An aspartate in a loop, one of several acidic residues gathered together, marked the site on this target, a HAD domain-containing protein from Ramlibacter. Nearby lay a helical stretch bearing tryptophan, phenylalanine and alanine. The starting design was a 69-residue minibinder.

Target: MRRVLYLDFDGVLHPATCEPHQRFSRAASLAQALAPFACELVISSSWRFAEPLPGLLRLLPAELARRVTGCTGEAVLGRHAREREILAHACGPDGAADWRALDDSSGEFSDHTRLVACDPDTGFNAEQARRLAEWLGA

Starting binder: MTEEERLQRAKEILLPYLKKLRRIAAGGLTDEAIRRLYAEYAEFRRRKGLPVASPEEFRAAVRYMAAEL

Here is the predicted structure of the unmutated complex.
């Protein structure tokens, strides 16, 4: 069964508020956490509006970049916008039924059962790595 | 300027920053938070050689978009 992780950048691959040298500082840890498992990545970050996909891939370690199959689509405004953007992709032709979101914005989700929440102050850490292993190892 | 045109212009400026804008709006839309976001926006645009909205135009876009979030 295909498994898709919706990947945000700010608050996940680096702290939500960070200096330029901290950008993508957590990406290698995510790559290591995913290494034992097969899963696809779909970029859900608003960075998708600043960079075309090849540019986004160059920002990531190769181990993550090779897992990326696309981005979520158009911006949705209003309540739970991030969740609605993700659901539009997951229910579309490129989506999969078994998915999780890696995101620090819990308020953007009405349903937290598929949310692997990051601490916006640190980004991705061992707690999320354990939760991903529980999902992907099942 | 029509509402549709205002929204479109705000999107052109702010789409890459929507997540940060949601956080700023939730914590209070202060002049300092807007100035900090503008600095990030302007630096990115200048690095890419792209046009940079004025601080006045940026602030108007932020206020408009925050009401739509």
């Amino acid at each position: 069964m295909r498994r898709v992780l919706y990947l945000d950048f700010d608050g996940v691959l680096h702290p939500a508020t960070c200096e330029p040298h901290q950008r993508f500082s957590r990406a290698a840890s995510l790559a290591q956490a995913l290494a034992p498992f097969a899963c696809e990545l779909v970029i859900s970050s608003s960075w998708r509006f600043a960079e075309p996909l090849p540019g986004l891939l160059r920002l990531l370690p190769a181990e993550l970049a090779r897992r990326v199959t696309g981005c979520t689509g158009e911006a949705v405004l209003g309540r739970h916008a991030r969740e609605r953007e993700i659901l539009a992709h997951a229910c579309g032709p490129d989506g999969a039924a078994d998915w999780r979101a890696l995101d620090d914005s819990s308020g953007e989700f009405s349903d937290h059962t598929r949310l692997v929440a990051c601490d916006p102050d640190t980004g991705f850490n061992a707690e999320q790595a354990r939760r991903l292993a529980e999902w992907l190892g099942a | 300027m029509t509402e549709e045109e205002r929204l479109q212009r705000a999107k052109e400026i702010l789409l890459p920053y929507l997540k940060k804008l949601r956080r700023i709006a939730a914590g209070g839309l202060t002049d300092e938070a807007i100035r900090r976001l503008y600095a990030e926006y302007a630096e990115f645009r200048r690095r890419k050689g792209l046009p940079v909205a004025s601080p006045e135009e940026f602030r108007a876009a932020v206020r408009y978009m925050a009401a739509e979030l």

All structures were modeled, and every statement about binding is a prediction drawn from them, not a measurement. Edits always refer to binder positions.

## Mutant 1: L18T+K19Y

Binding-wise, L18T+K19Y was predicted to be severely impaired, and no reliable complex emerged. Both positions lay in binder helix 2. L18 had only grazed the target, whereas K19 had formed salt bridges with target D8, D103 and D104 and hydrogen-bonded to the D10 backbone. Putting a neutral ring among those acids was the likelier problem, though the edits were not separated.

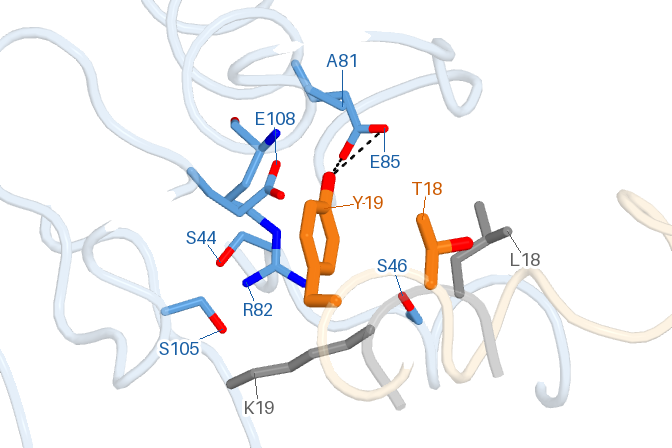
L18T+K19Y near target S46, R82 and E108, with old side chains gray, new ones orange and target residues blue. In every panel, a dashed line is a polar contact in that particular model; the description keeps to bonds found in a majority of the models.

## Mutant 2: K48Q

The K48Q mutant was expected to bind less tightly than the running best. K48, in binder helix 3, had formed a salt bridge with target E51. The neutral glutamine hardly reached E51, so a charge pair seemed to have been lost without replacement.

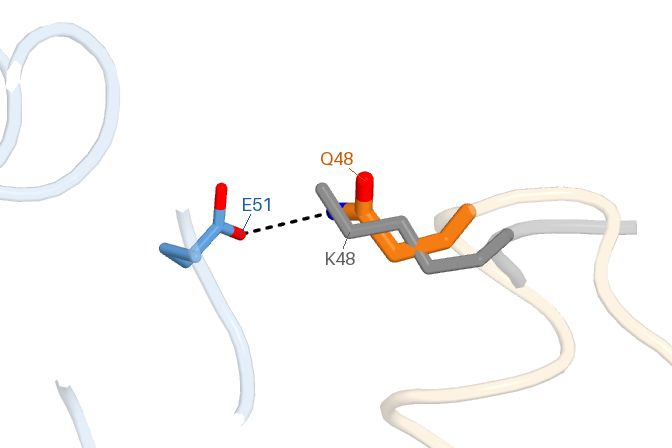
K48Q beside target E51.

## Mutant 3: L18I

The prediction was that L18I strengthened binding, and it became the running best. Leucine had brushed target S46, A75 and L77, and isoleucine still only brushed S46 and L77. Binder L15, however, now rested against target A75, suggesting that the differently branched side chain helped indirectly by settling the neighboring loop.

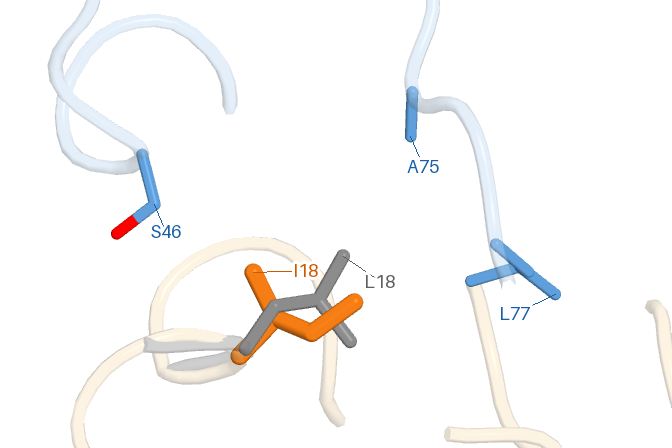
L18I with target S46, A75 and L77.

## Mutant 4: L15I+E68R

With L15I+E68R built in, the binder was modeled as a far looser partner, with no dependable pose. L15, in a binder loop, had packed against target F49 and A75, while E68, in helix 4, had made a backbone-to-backbone hydrogen bond with target G78. Branching closer to the backbone may have spoiled the fit at 15, but the charge reversal at 68 could also have contributed.

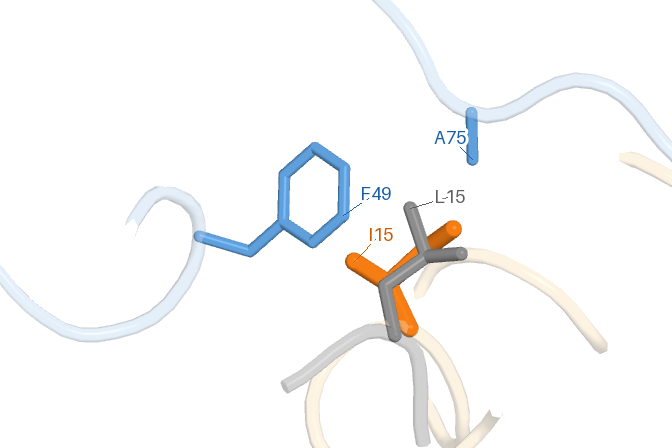
L15I with target F49 and A75.

## Mutant 5: K48Q

The computed effect of K48Q, now on the L18I background, was unfavorable. Again the salt bridge to target E51 gave way to a glancing contact, and the binder stayed as it was.

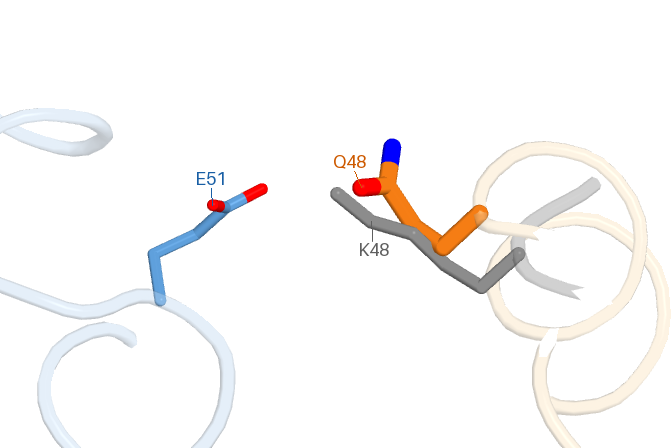
K48Q and target E51.

## Mutant 6: L15F+R23K

Predicted binding was badly impaired in L15F+R23K, which could not be placed confidently on the target. Phenylalanine may have been too bulky for the space L15 filled between target F49 and A75. Binder R23, in helix 2, had paired with target D104, and lysine kept the charge but offered less reach and fewer hydrogen-bond donors. Either edit could have been responsible.

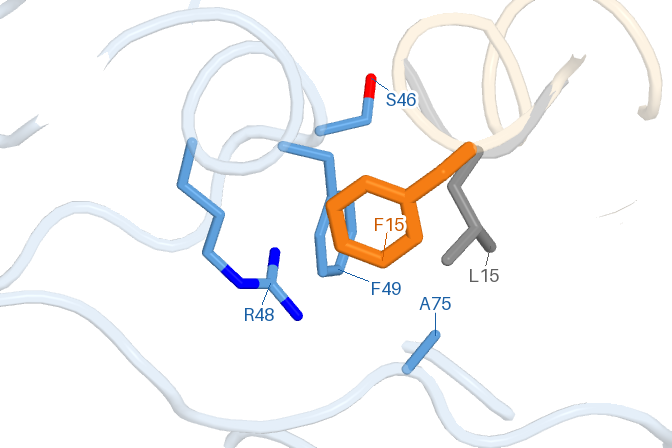
L15F, overlaid on the earlier design's pose, with target F49 and A75.

## Mutant 7: P16N

The P16N mutant was expected to bind far less tightly than the running best, and its placement was uncertain. P16, in the binder loop, had lain against target F49 and A50 while its backbone hydrogen-bonded to target S46. Proline offers a nonpolar ring and a constrained backbone, and the polar, more flexible asparagine probably supplied neither.

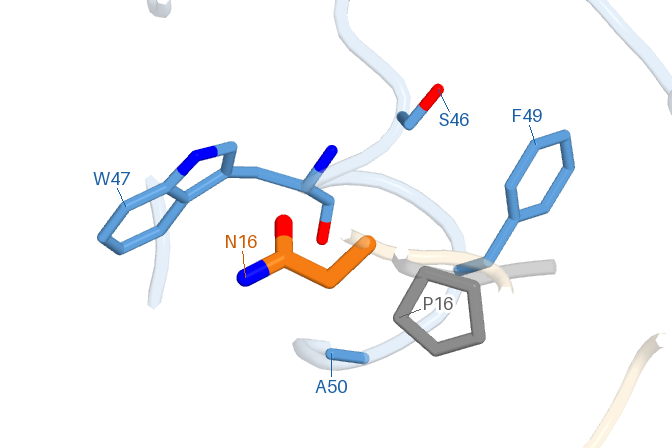
P16N with target S46, W47, F49 and A50.

## Mutant 8: K48Y

The models suggested that K48Y greatly weakened binding. Tyrosine gave up the salt bridge and made only marginal contact with target E51. Those contacts did not explain why it fared worse than glutamine had.

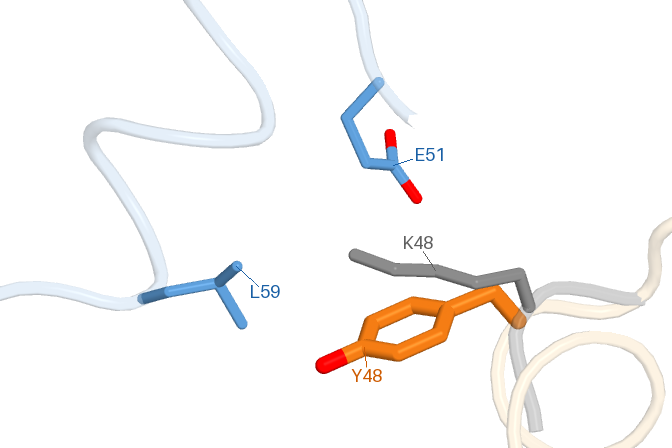
K48Y with target E51 and L59, the old binder overlaid on the new pose.

## Mutant 9: Y17Q

Y17Q made the binder a tighter predicted partner and was carried forward alongside L18I. This loop position only skimmed target S46, before and after. The gains came elsewhere: binder K20 packed against target D10 and formed a salt bridge with it, and binder E40 paired with target R23. Removing the ring may have let the binder seat differently.

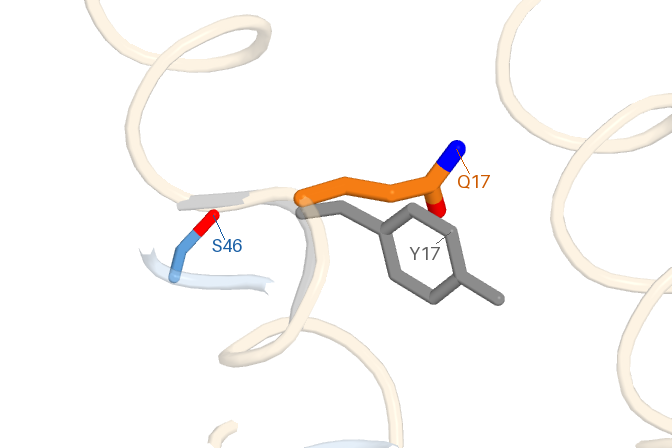
Y17Q near target S46.

## Mutant 10: Q17P+R22E

The computed effect of Q17P+R22E was strongly unfavorable, leaving no trustworthy pose. Q17 had little target contact, but a second consecutive proline could have distorted the loop. R22, in binder helix 2, had hydrogen-bonded to the backbone of target V76. Glutamate could not donate that bond and might have been repelled by target E108, which R22 had paired with in the starting design. Neither edit was tested alone.

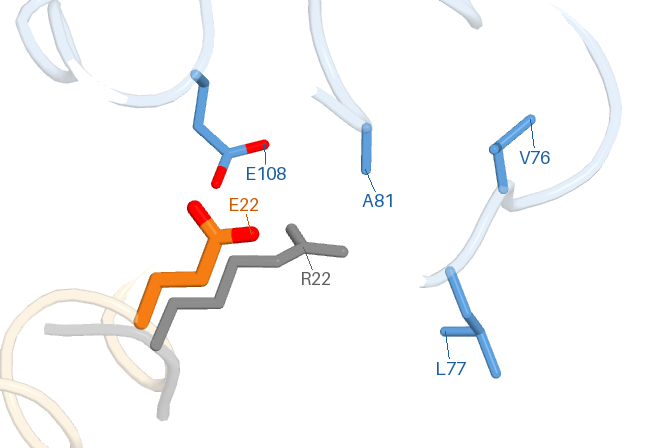
R22E, overlaid on the earlier design's pose, with target V76, L77 and E108.

## Mutant 11: K48Q

Binding-wise, K48Q on the Y17Q+L18I background was predicted to be improved, and it joined the running best. This time glutamine replaced the salt bridge with a hydrogen bond and packing against target E51, although binder K19 stopped packing against target D8. Only Y17Q distinguished this mutant from the previous K48Q attempt, so that edit may have brought glutamine within reach of E51.

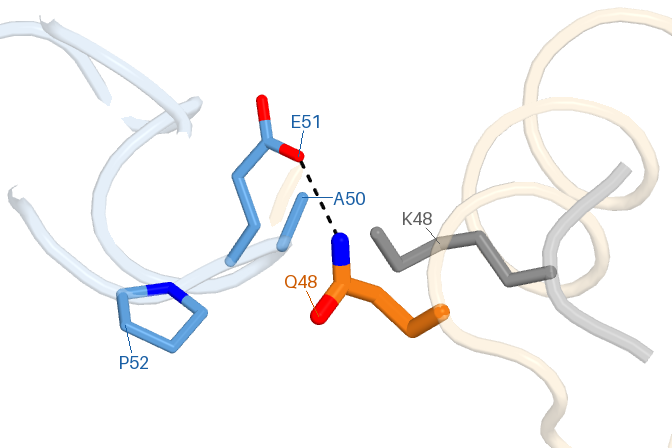
K48Q with target A50, E51 and P52.

## Mutant 12: L15F+R22K

The L15F+R22K mutant was expected to bind much less tightly than the running best and yielded no convincing complex. The leucine against target F49 and A75 was again enlarged, while the arginine bonded to the target V76 backbone was shortened. Both L15F mutants had fared poorly, consistent with crowding, but each carried a second edit at a contact position.

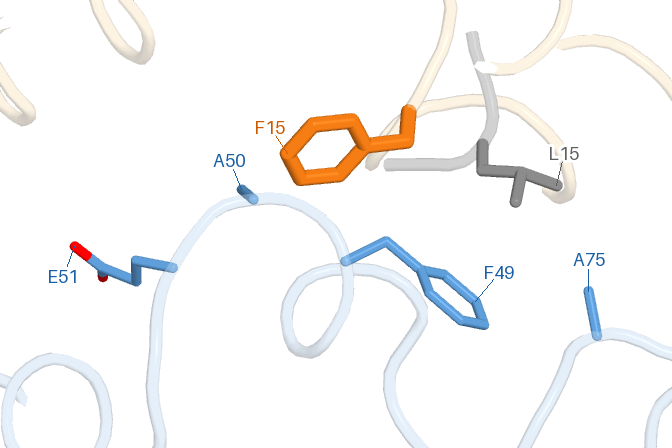
L15F, overlaid on the earlier design's pose, with target F49, A50 and A75.

## Mutant 13: P16Y

The prediction was that P16Y weakened binding sharply, with no reliable pose remaining. Tyrosine might in principle have stacked on target F49, yet it fared as poorly as asparagine. Together they suggested that packing against F49 and A50, and the backbone bond to target S46, depended on proline's compact, rigid shape.

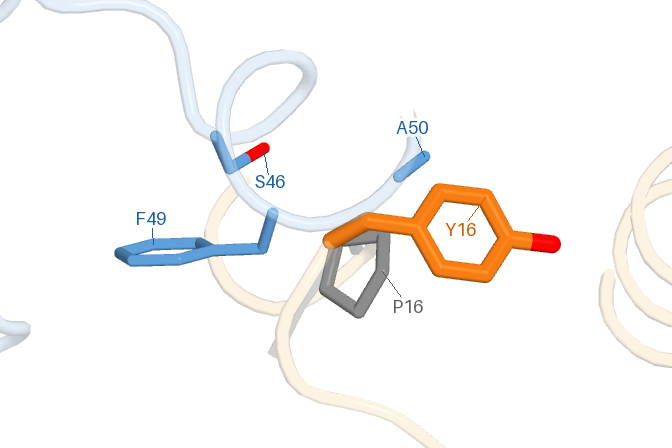
P16Y with target S46, F49 and A50.

## Mutant 14: F44W

With F44W, the target was predicted to find the binder a looser partner. F44, in binder helix 3, had packed against target W47 and A50, whereas tryptophan kept only A50. Binder K19 regained its packing on target D8, but binder K20 and E40 lost their salt bridges and Q48 its packing on target E51. The larger ring apparently nudged the interface out of position.

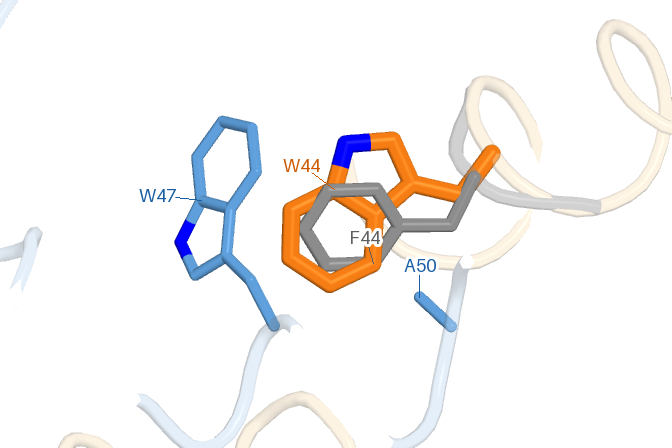
F44W with target W47 and A50.

## Mutant 15: K19Q+F44E

The modeled effect of K19Q+F44E was highly unfavorable, and no pose could be trusted. One edit removed the positive charge facing target D8, D103 and D104. The other put a carboxylate against the nonpolar surface of target W47 and A50. Both were plausible causes.

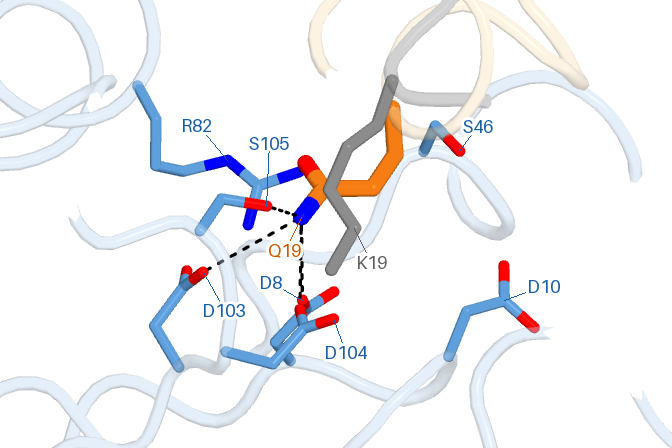
K19Q with target D8, D10, D103 and D104.

## Mutant 16: K19V

Predicted binding was severely impaired by K19V, which also lacked a credible pose. This edit isolated position 19. Short, uncharged valine could neither pair with target D8, D103 and D104 nor hydrogen-bond to the D10 backbone. As with tyrosine and glutamine, losing the charge seemed to outweigh any relief from repulsion by nearby target R82.

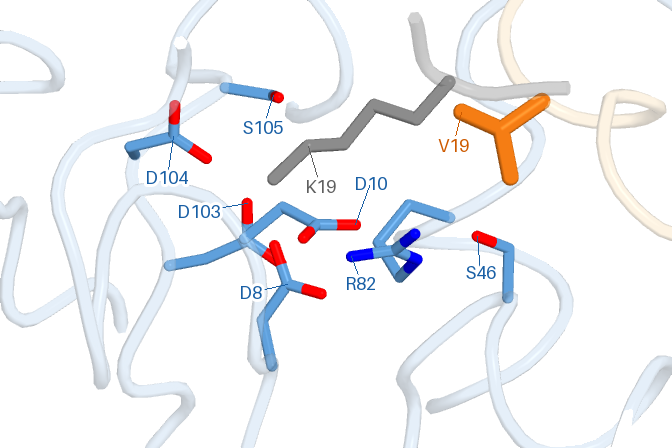
K19V with target D8, D10, R82, D103 and D104.

## Mutant 17: R47K+E68R

The R47K+E68R mutant was expected to bind more tightly than the running best, and both edits were kept. In binder helix 3, K47 preserved the salt bridge that R47 had by then formed with target E51 and added packing against it. Position 68 had no stable target contact before or after, and binder R23 lost a hydrogen bond to target S105. The contacts pointed toward R47K, though it was never isolated. That E68R was tolerated here also cast more suspicion on L15I in mutant 4.

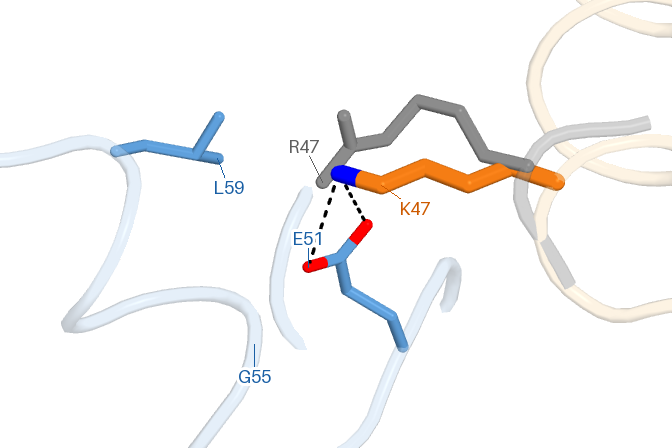
R47K with target E51, G55 and L59.

## What the target wanted

The best design overall carried Y17Q+L18I+R47K+K48Q+E68R. It had a confidently modeled interface and was predicted to bind far better than the start.

Final binder: MTEEERLQRAKEILLPQIKKLRRIAAGGLTDEAIRRLYAEYAEFRRKQGLPVASPEEFRAAVRYMAARL

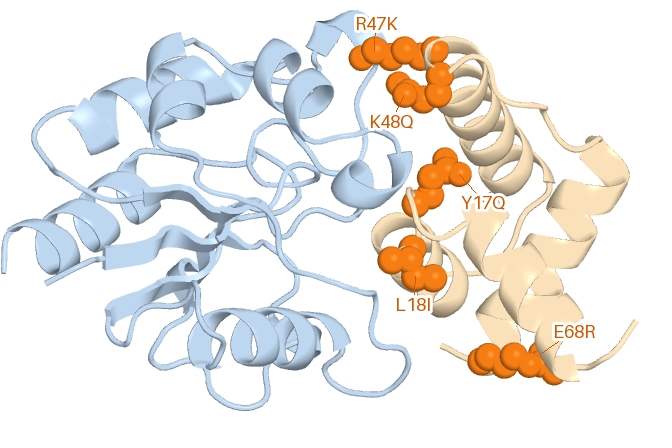
The final complex, with the target pale blue, the binder pale orange and side chains that differ from the start as orange spheres.

The predictions favored a long, positively charged side chain at binder position 19, reaching target D8, D103 and D104, supported by binder K20 at target D10 and binder R23 at target D104. Beside the acidic cluster they favored snug nonpolar packing: binder P16 on target F49 and A50, F44 on W47 and A50, and L15 on F49 and A75, although L15 was only ever changed in pairs.

At the edges, target E51 suited lysine at binder 47 and glutamine at 48, the latter only once Y17Q was present, while target R23 was met by binder E40 and E43. Glutamine at binder 17 and isoleucine at 18 were favored despite making little contact themselves.

The predictions argued against neutralizing binder K19, replacing P16, or placing tryptophan at 44 or tyrosine at 48. Paired edits also advised caution with L15 and with binder R22 and R23.